Nanobody mutations against lithostathine-1-alpha-like

The target is lithostathine-1-alpha-like, from Metatheria: MLSAMISPSFSGLLFTCLLLPGLTQSQEKALGSPSARSSCSPGFGFHGSHCYGLLGPKETWNPAELLCLGYPSGHLVSLFNEAEVSFVATMMVENDIGENPVWIGLHDPNKNRRWRWSSSALYLYQAWGKGSPSRTSSKYCVSLTSESDFQSWKDEPCHKQYKFPASSQPREKKPEEEFGILLLWSQRRAMVKKNEPVPRLLHP

The starting nanobody, numbered sequentially along its chain: QLQLVESGGGLVQAGGSMRLSCAASGSIINNIMGWHRQAPGKQRELVAYIKNTRTVYDDSVKGRFTISRDNTKNTVYLQMNSLKVEDTAVYYCARIDDPGFGIYYWGQGTQVTVSS

In silico complex, binder last:
Amino acid sequence: MLSAMISPSFSGLLFTCLLLPGLTQSQEKALGSPSARSSCSPGFGFHGSHCYGLLGPKETWNPAELLCLGYPSGHLVSLFNEAEVSFVATMMVENDIGENPVWIGLHDPNKNRRWRWSSSALYLYQAWGKGSPSRTSSKYCVSLTSESDFQSWKDEPCHKQYKFPASSQPREKKPEEEFGILLLWSQRRAMVKKNEPVPRLLHP
Amino acid sequence: QLQLVESGGGLVQAGGSMRLSCAASGSIINNIMGWHRQAPGKQRELVAYIKNTRTVYDDSVKGRFTISRDNTKNTVYLQMNSLKVEDTAVYYCARIDDPGFGIYYWGQGTQVTVSS
Repeated sequence: MLSAMISPSFSGLLFTCLLLPGLTQSQEKALGSPSARSSCSPGFGFHGSHCYGLLGPKETWNPAELLCLGYPSGHLVSLFNEAEVSFVATMMVENDIGENPVWIGLHDPNKNRRWRWSSSALYLYQAWGKGSPSRTSSKYCVSLTSESDFQSWKDEPCHKQYKFPASSQPREKKPEEEFGILLLWSQRRAMVKKNEPVPRLLHP
Repeated sequence: QLQLVESGGGLVQAGGSMRLSCAASGSIINNIMGWHRQAPGKQRELVAYIKNTRTVYDDSVKGRFTISRDNTKNTVYLQMNSLKVEDTAVYYCARIDDPGFGIYYWGQGTQVTVSS
């Protein structure tokens, strides 16, 4: 915001017309942004004071939730309004995950049809698809459906294996990120494409 | 340069017990740690994960296997009880730093053979 006023010796049109040239793409549509000394984990996008990222490989619900705990205050995504649903849905479409559903953090841990977010947030907002939640006693986890363009929820057996969006909090930048390592992190997301189970230390 | 070194594998009779250990060369206190296994001709598959006090198990080992850790020793354990021939595999310790990019650090593996 104030960077346009910091460079008076430059052409003011370039700086006054842009919020931040290197960040315009990610901040143009956000309802907020992390502080200057904090950022989302690599591959996560900021929206509404949270960071969101699509994780894989496909996992059953419990391992998926545990893997999300690897990020700051991380959980399978919780959804509290239509703006968050739209942001997450856009992320799914942009990652071209096809016809497969994705897990969200809503589940029925006590098997009594009382739905709870894994984040422990209050369950108030609902976006159930037609016919969901079902009356069956075997569907204790919740997915976003591909047929609804990831707008609607469906209860499912927790043993299904799906990719999963996570939500997390921004973290403080590490010193290497502040001293020019930040480009390597963003390039790392673009260049690291492979999930290899082969250990780094294992080998002939 | 994280190193993970598994130990405790070997030959055991069906119905027996065995404990695997994974010593890490650095701190594991804030990481997801886990065990995977690879049986002959099969893909490597999840056995168990641990983060802090929360644990997750594959259905095939629930009630028989227990993952635990000792952060002061930077060591993760897998207690395997009521072993079956189907549990025969190379067992790998893992540290999971970024599952979205597939950043897993693996040990060299330890062979577990369950004879009938």

All structures and binding changes described here are computed predictions, not experimental observations.

Problem: Up, down or flat: where does predicted binding go on mutating the nanobody's Arg54 to Phe?

Solution: Down, by a lot. In the parent, meaning the best design so far, this CDR2 arginine only grazes target Asn62, Glu65, Leu66 and Leu69. With Phe, no reliable complex is predicted. A wholly nonpolar ring may suit this partly polar edge poorly.

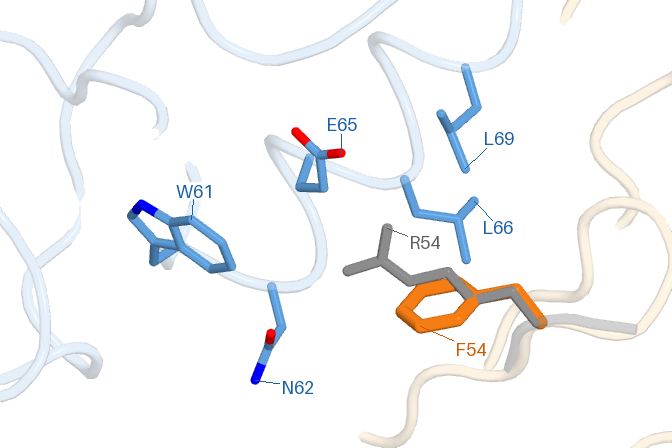
Arg54 to Phe, laid onto the parent's pose, with the old side chain gray, the new one orange, and target Trp61, Asn62, Glu65, Leu66 and Leu69 blue. Each close-up shows one of several predicted models, with close polar atoms joined by dashes; only those that persist from model to model count as bonds in the text.

Problem: Is the Asp98 to Asn variant predicted to bind worse than the parent?

Solution: Yes, far worse. Asp98, in CDR3, hydrogen bonds to target Tyr71, whereas the variant cannot be placed with confidence. Asn has nearly the same shape but no charge, which suggests that the carboxylate, a stronger hydrogen bond acceptor, matters here.

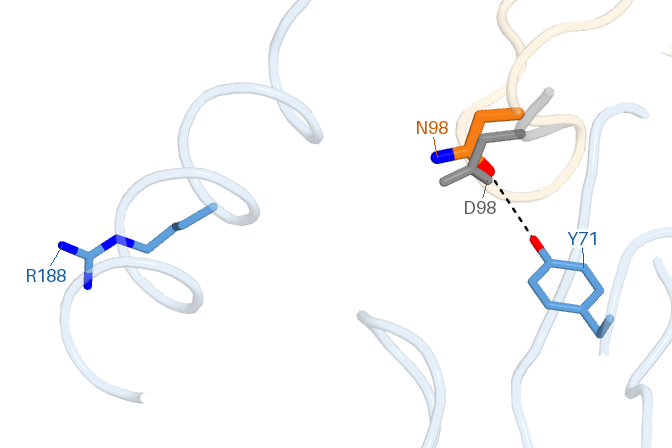
Asp98 to Asn, with target Tyr71 and Arg188.

Problem: Does mutating Phe101 to Arg tend to improve or spoil modelled binding?

Solution: It improves it greatly, and this variant becomes the parent. Both side chains rest against Pro42 in a target loop, and the nanobody's pose shifts. The shared contact does not explain the gain. Possibly arginine's hydrocarbon stem covers the proline while its charged tip suits a partly exposed CDR3 position better than a ring does.

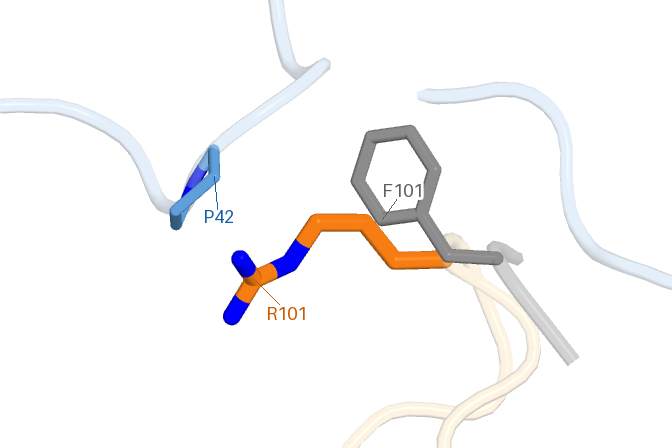
Phe101 to Arg beside target Pro42, with the old binder laid onto the new pose.

Problem: What does Arg54 to Val do to predicted affinity?

Solution: It reduces it sharply. In the current parent, Arg54 lies against Leu69 on the target's helix, and with Val there is no convincing binding arrangement. A short, branched side chain probably cannot reach that leucine, and like Phe it has no polar end.

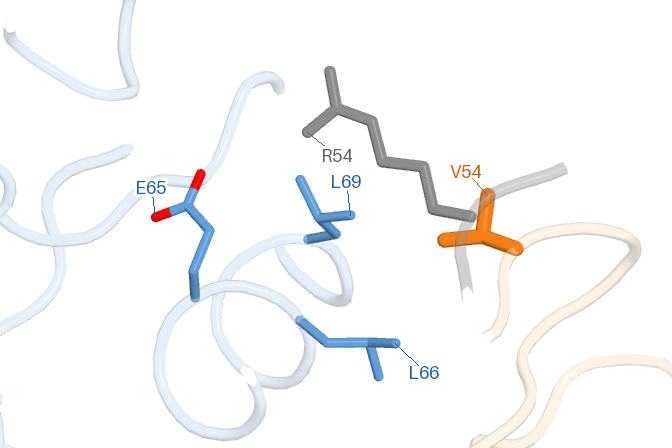
Arg54 to Val, with target Glu65, Leu66 and Leu69.

Problem: Does Gly102 to Ile strengthen or weaken the modelled complex?

Solution: It weakens it severely. Gly102 has no lasting contact with the target in the parent, yet the variant lacks a trustworthy pose. CDR3 may need glycine's backbone freedom here, or may have no room for a bulky side chain.

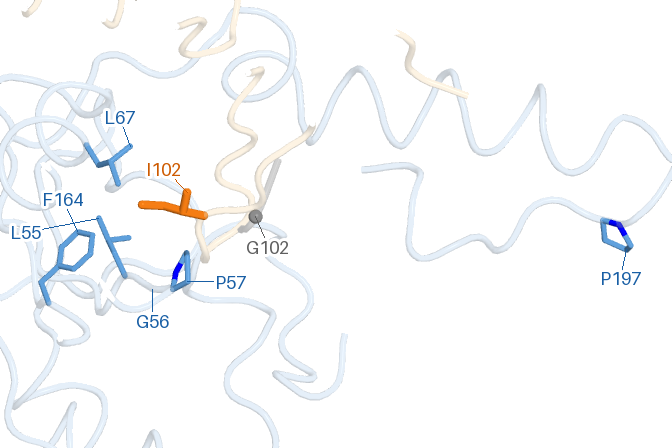
Gly102 to Ile, with target Leu55, Gly56, Pro57, Leu67, Phe164 and Pro197.

Problem: Does Asp97 to Asn send predicted binding up, send it down or leave it flat?

Solution: Far down. Neither residue makes a steady target contact from this CDR3 position, but elsewhere the nanobody's Lys51 loses its packing against target Leu66. The effect seems indirect, perhaps because the aspartate's charge helps hold the loop in shape.

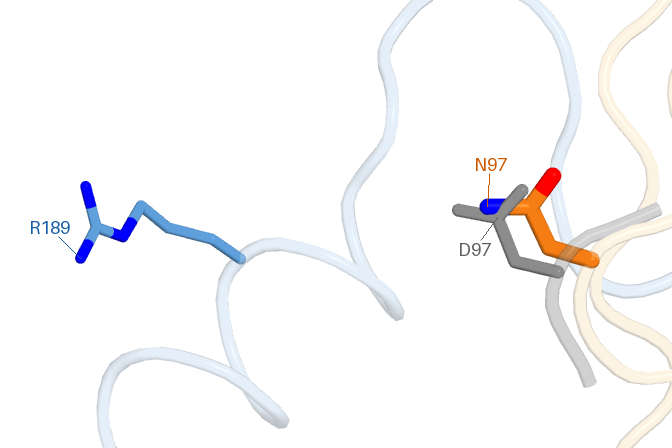
Asp97 to Asn, with target Arg189.

Problem: Is the Tyr49 to Phe variant expected to be a worse binder than the parent?

Solution: Yes, much worse. Tyr49, in CDR2, sits against Pro63, Leu66 and Leu67 on the target's helix. Phe keeps the ring and drops only the hydroxyl, yet no dependable complex emerges. Hydrophobic packing alone appears insufficient here, and the hydroxyl may supply a needed polar interaction.

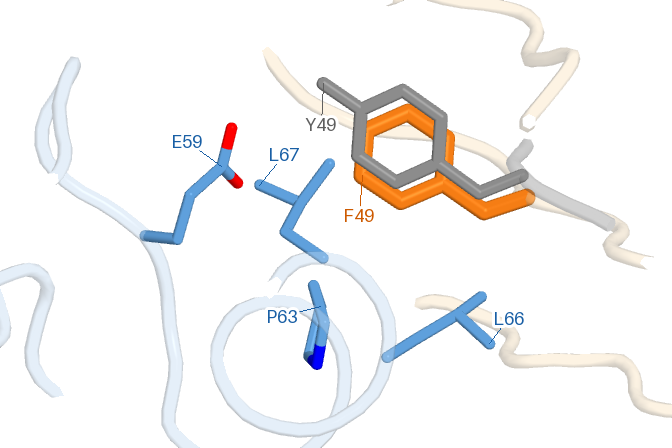
Tyr49 to Phe, with target Glu59, Pro63, Leu66 and Leu67.

Problem: Would Tyr104 to Arg be expected to improve binding or spoil it?

Solution: To spoil it badly. Tyr104, in CDR3, only brushes target Pro57 and Leu67, but with Arg the nanobody's placement becomes uncertain. Such light contacts hardly account for the loss. The ring may support CDR3, or a charge may be unwelcome beside these nonpolar residues.

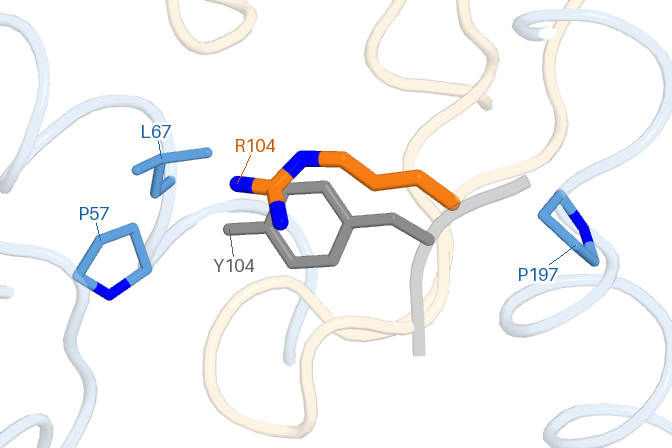
Tyr104 to Arg, with target Pro57, Leu67 and Pro197.

Problem: What happens to computed affinity on mutating Asp58 to Asn?

Solution: It stays about the same, and the parent is kept. The pose shifts, but neither side chain engages the target steadily from this CDR2 position. The swap that is so costly at nanobody positions 97 and 98 is tolerated here, so this charge seems dispensable.

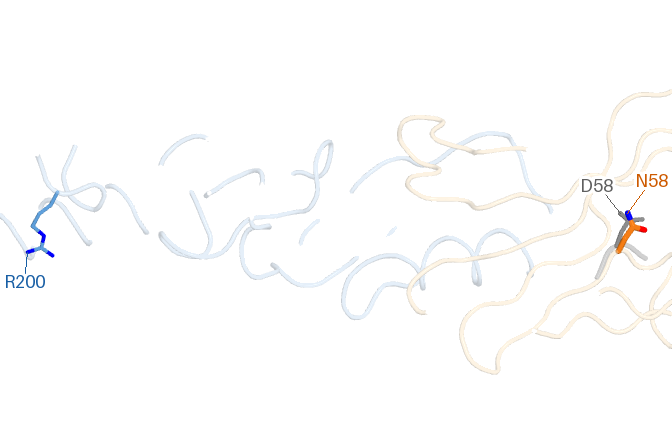
Asp58 to Asn, with target Arg200.

Problem: Is the predicted complex strengthened or weakened by Val56 to Ala?

Solution: Strengthened, and this variant, which also carries Arg101, becomes the parent. Ala56, in CDR2, meets the same target residues as Val: Asn62, Pro63 and Leu66. The pose shifts, and the nanobody's Lys51 comes off target Leu66. A lone methyl group may let the helix settle more comfortably against CDR2. The Lys51 contact also disappears with Asp97 to Asn, so its loss alone is unlikely to decide either step.

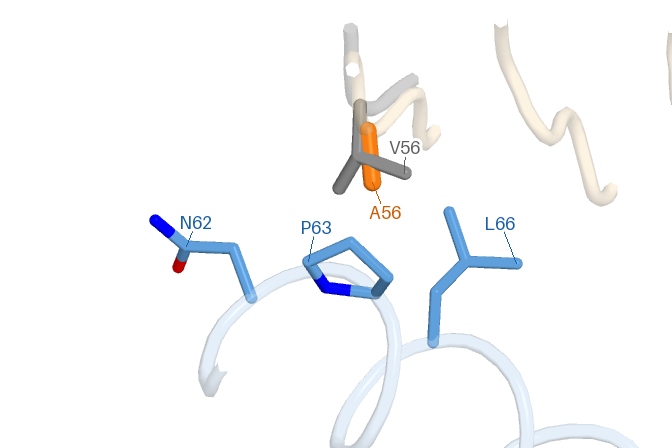
Val56 to Ala, with target Asn62, Pro63 and Leu66.

Problem: Up, down or flat: how does Tyr57 to Met affect modelled binding?

Solution: Flat, more or less, so the mutation is not carried forward. Tyr57, in CDR2, just skims target Pro63, and Met makes no consistent contact in the shifted pose. That light touch apparently contributes little.

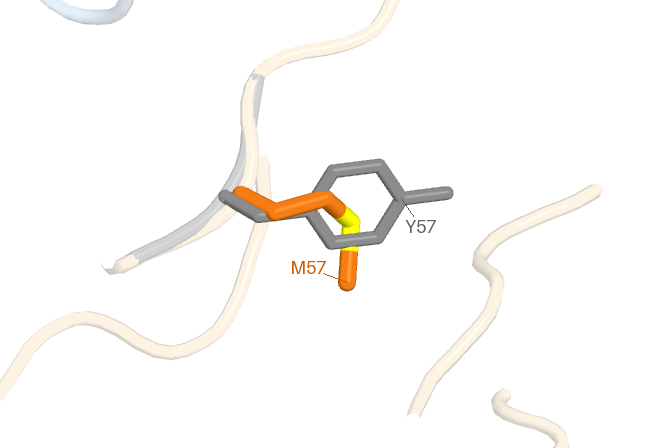
Tyr57 to Met, with the old binder laid onto the new pose and no target residue near enough to draw.

Problem: Does Ala56 to Trp make predicted binding worse than the parent's?

Solution: Yes, by a wide margin. Ala56 fits against target Asn62, Pro63 and Leu66, while the Trp variant finds no credible pose. The large indole probably cannot fit between CDR2 and the helix.

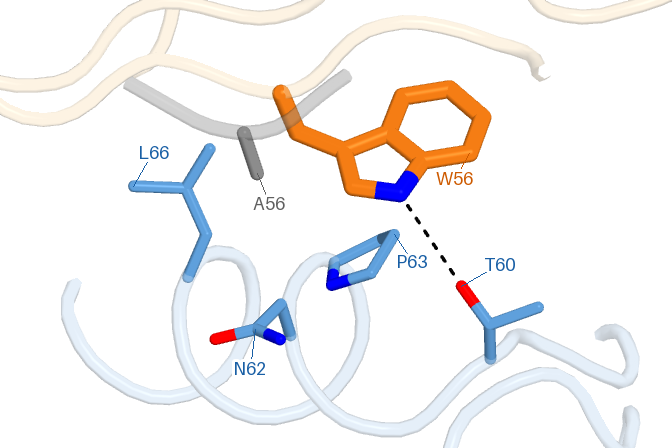
Ala56 to Trp, with target Thr60, Asn62, Pro63 and Leu66.

Problem: Does Gly100 to Pro tend to help or harm computed binding?

Solution: It harms it greatly. The backbone of Gly100, in CDR3, hydrogen bonds to target Tyr71, and with Pro no well-defined complex is predicted. Proline has no backbone NH and restricts the chain's angles, and either feature could disrupt that bond.

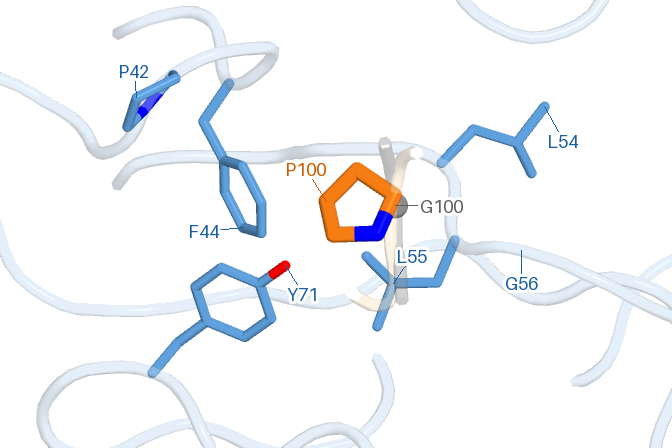
Gly100 to Pro, with target Pro42, Phe44, Leu54, Leu55, Gly56 and Tyr71.

Problem: What does Arg54 to Tyr do to expected affinity?

Solution: It leaves it about where it is, and the parent keeps Arg. The pose shifts, but Tyr leans on target Leu69 just as Arg does. Since Phe and Val both fare badly, the position seems to favor a long side chain with a polar tip, charged or not, although the Phe result comes from an earlier parent.

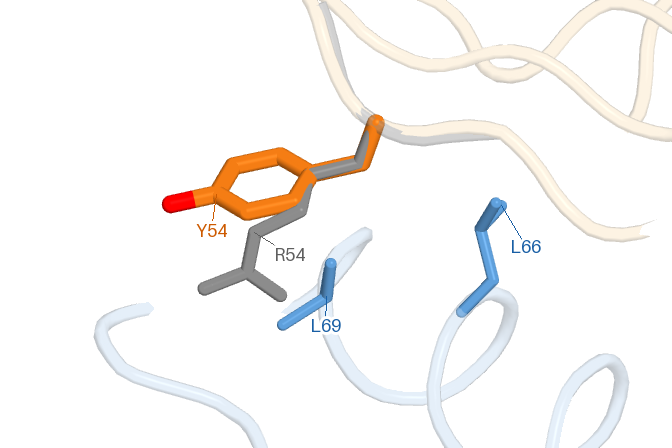
Arg54 to Tyr, with target Leu66 and Leu69.

Problem: Does Asp98 to Leu strengthen or weaken the predicted complex?

Solution: It weakens it greatly. The hydrogen bond to target Tyr71 is gone and the nanobody adopts a different pose, where Leu98 touches target Leu55, Leu67 and Tyr71 and forms a backbone-to-backbone hydrogen bond with target Gly56. These new contacts do not compensate. Together with the Asn result, this points to a specific need for the carboxylate.

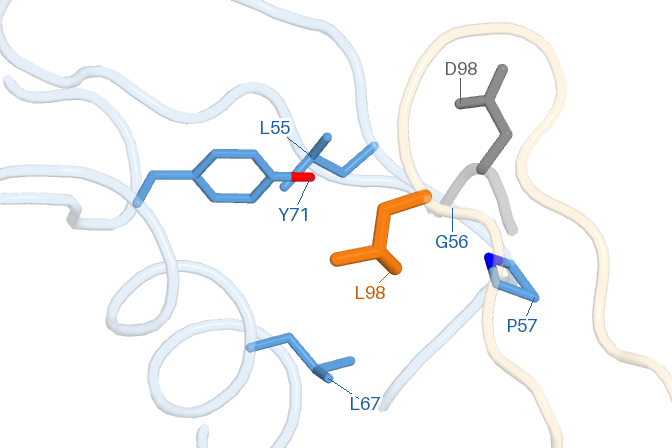
Asp98 to Leu, with target Leu55, Gly56, Pro57, Leu67 and Tyr71 and the old binder laid onto the new pose.

Problem: Is computed binding up, down or flat after Ala56 to Ile?

Solution: Down, steeply. Ile still contacts target Asn62, Pro63 and Leu66, but the pose shifts. The nanobody's Arg54 gains a salt bridge to target Glu65 and its Ile96 gains packing against target Leu67, while its Tyr49 loses a hydrogen bond to target Glu59. The extra bulk plausibly pushes the nanobody out of its preferred seat, in keeping with Ala outperforming Val and Trp too.

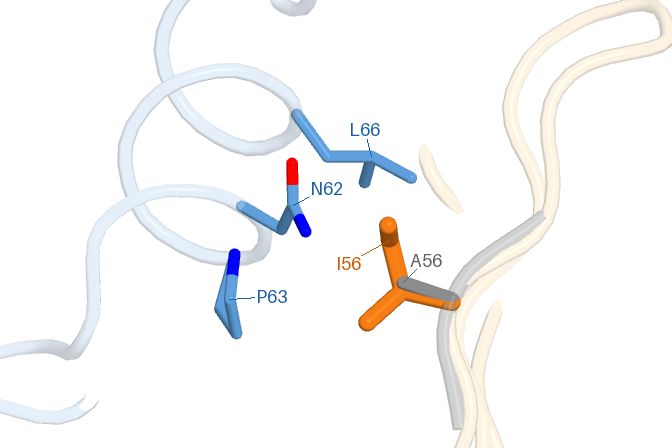
Ala56 to Ile, with target Asn62, Pro63 and Leu66 and the old binder laid onto the new pose.

The best design of the series combines Phe101 to Arg with Val56 to Ala. It is predicted to bind far better than the starting nanobody, and its interface is modelled with confidence.

Its sequence is: QLQLVESGGGLVQAGGSMRLSCAASGSIINNIMGWHRQAPGKQRELVAYIKNTRTAYDDSVKGRFTISRDNTKNTVYLQMNSLKVEDTAVYYCARIDDPGRGIYYWGQGTQVTVSS

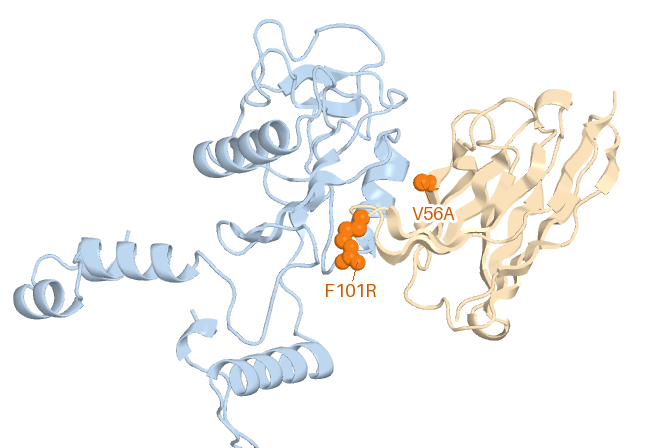
The whole final complex, with the target pale blue, the nanobody pale orange, and its changed side chains, Ala56 and Arg101, as orange spheres.

The predictions favor a binder that covers the target's helical patch of Pro63, Leu66, Leu67 and Leu69 and makes hydrogen bonds to the loop residues Glu59 and Tyr71 on either side. On the nanobody, Tyr49 provides both packing and the bond to target Glu59, and appears to need its hydroxyl. Position 56 does best with a small side chain, and position 54 with a long, polar-tipped one such as Arg or Tyr. Nanobody Ile32, Leu46, Lys51 and Pro99 add packing, though no step tests them.

In CDR3, the predictions favor Asp98 and Gly100 for bonding to target Tyr71, and Arg over Phe at position 101 beside target Pro42. They also favor keeping the nanobody's Asp97, Gly102 and Tyr104 despite their scant contact, while Met57 and Asn58 are each tolerated. They argue against bulk at position 56, purely nonpolar residues at 54, neutralizing either CDR3 aspartate, and replacing that loop's glycines with rigid or branched residues.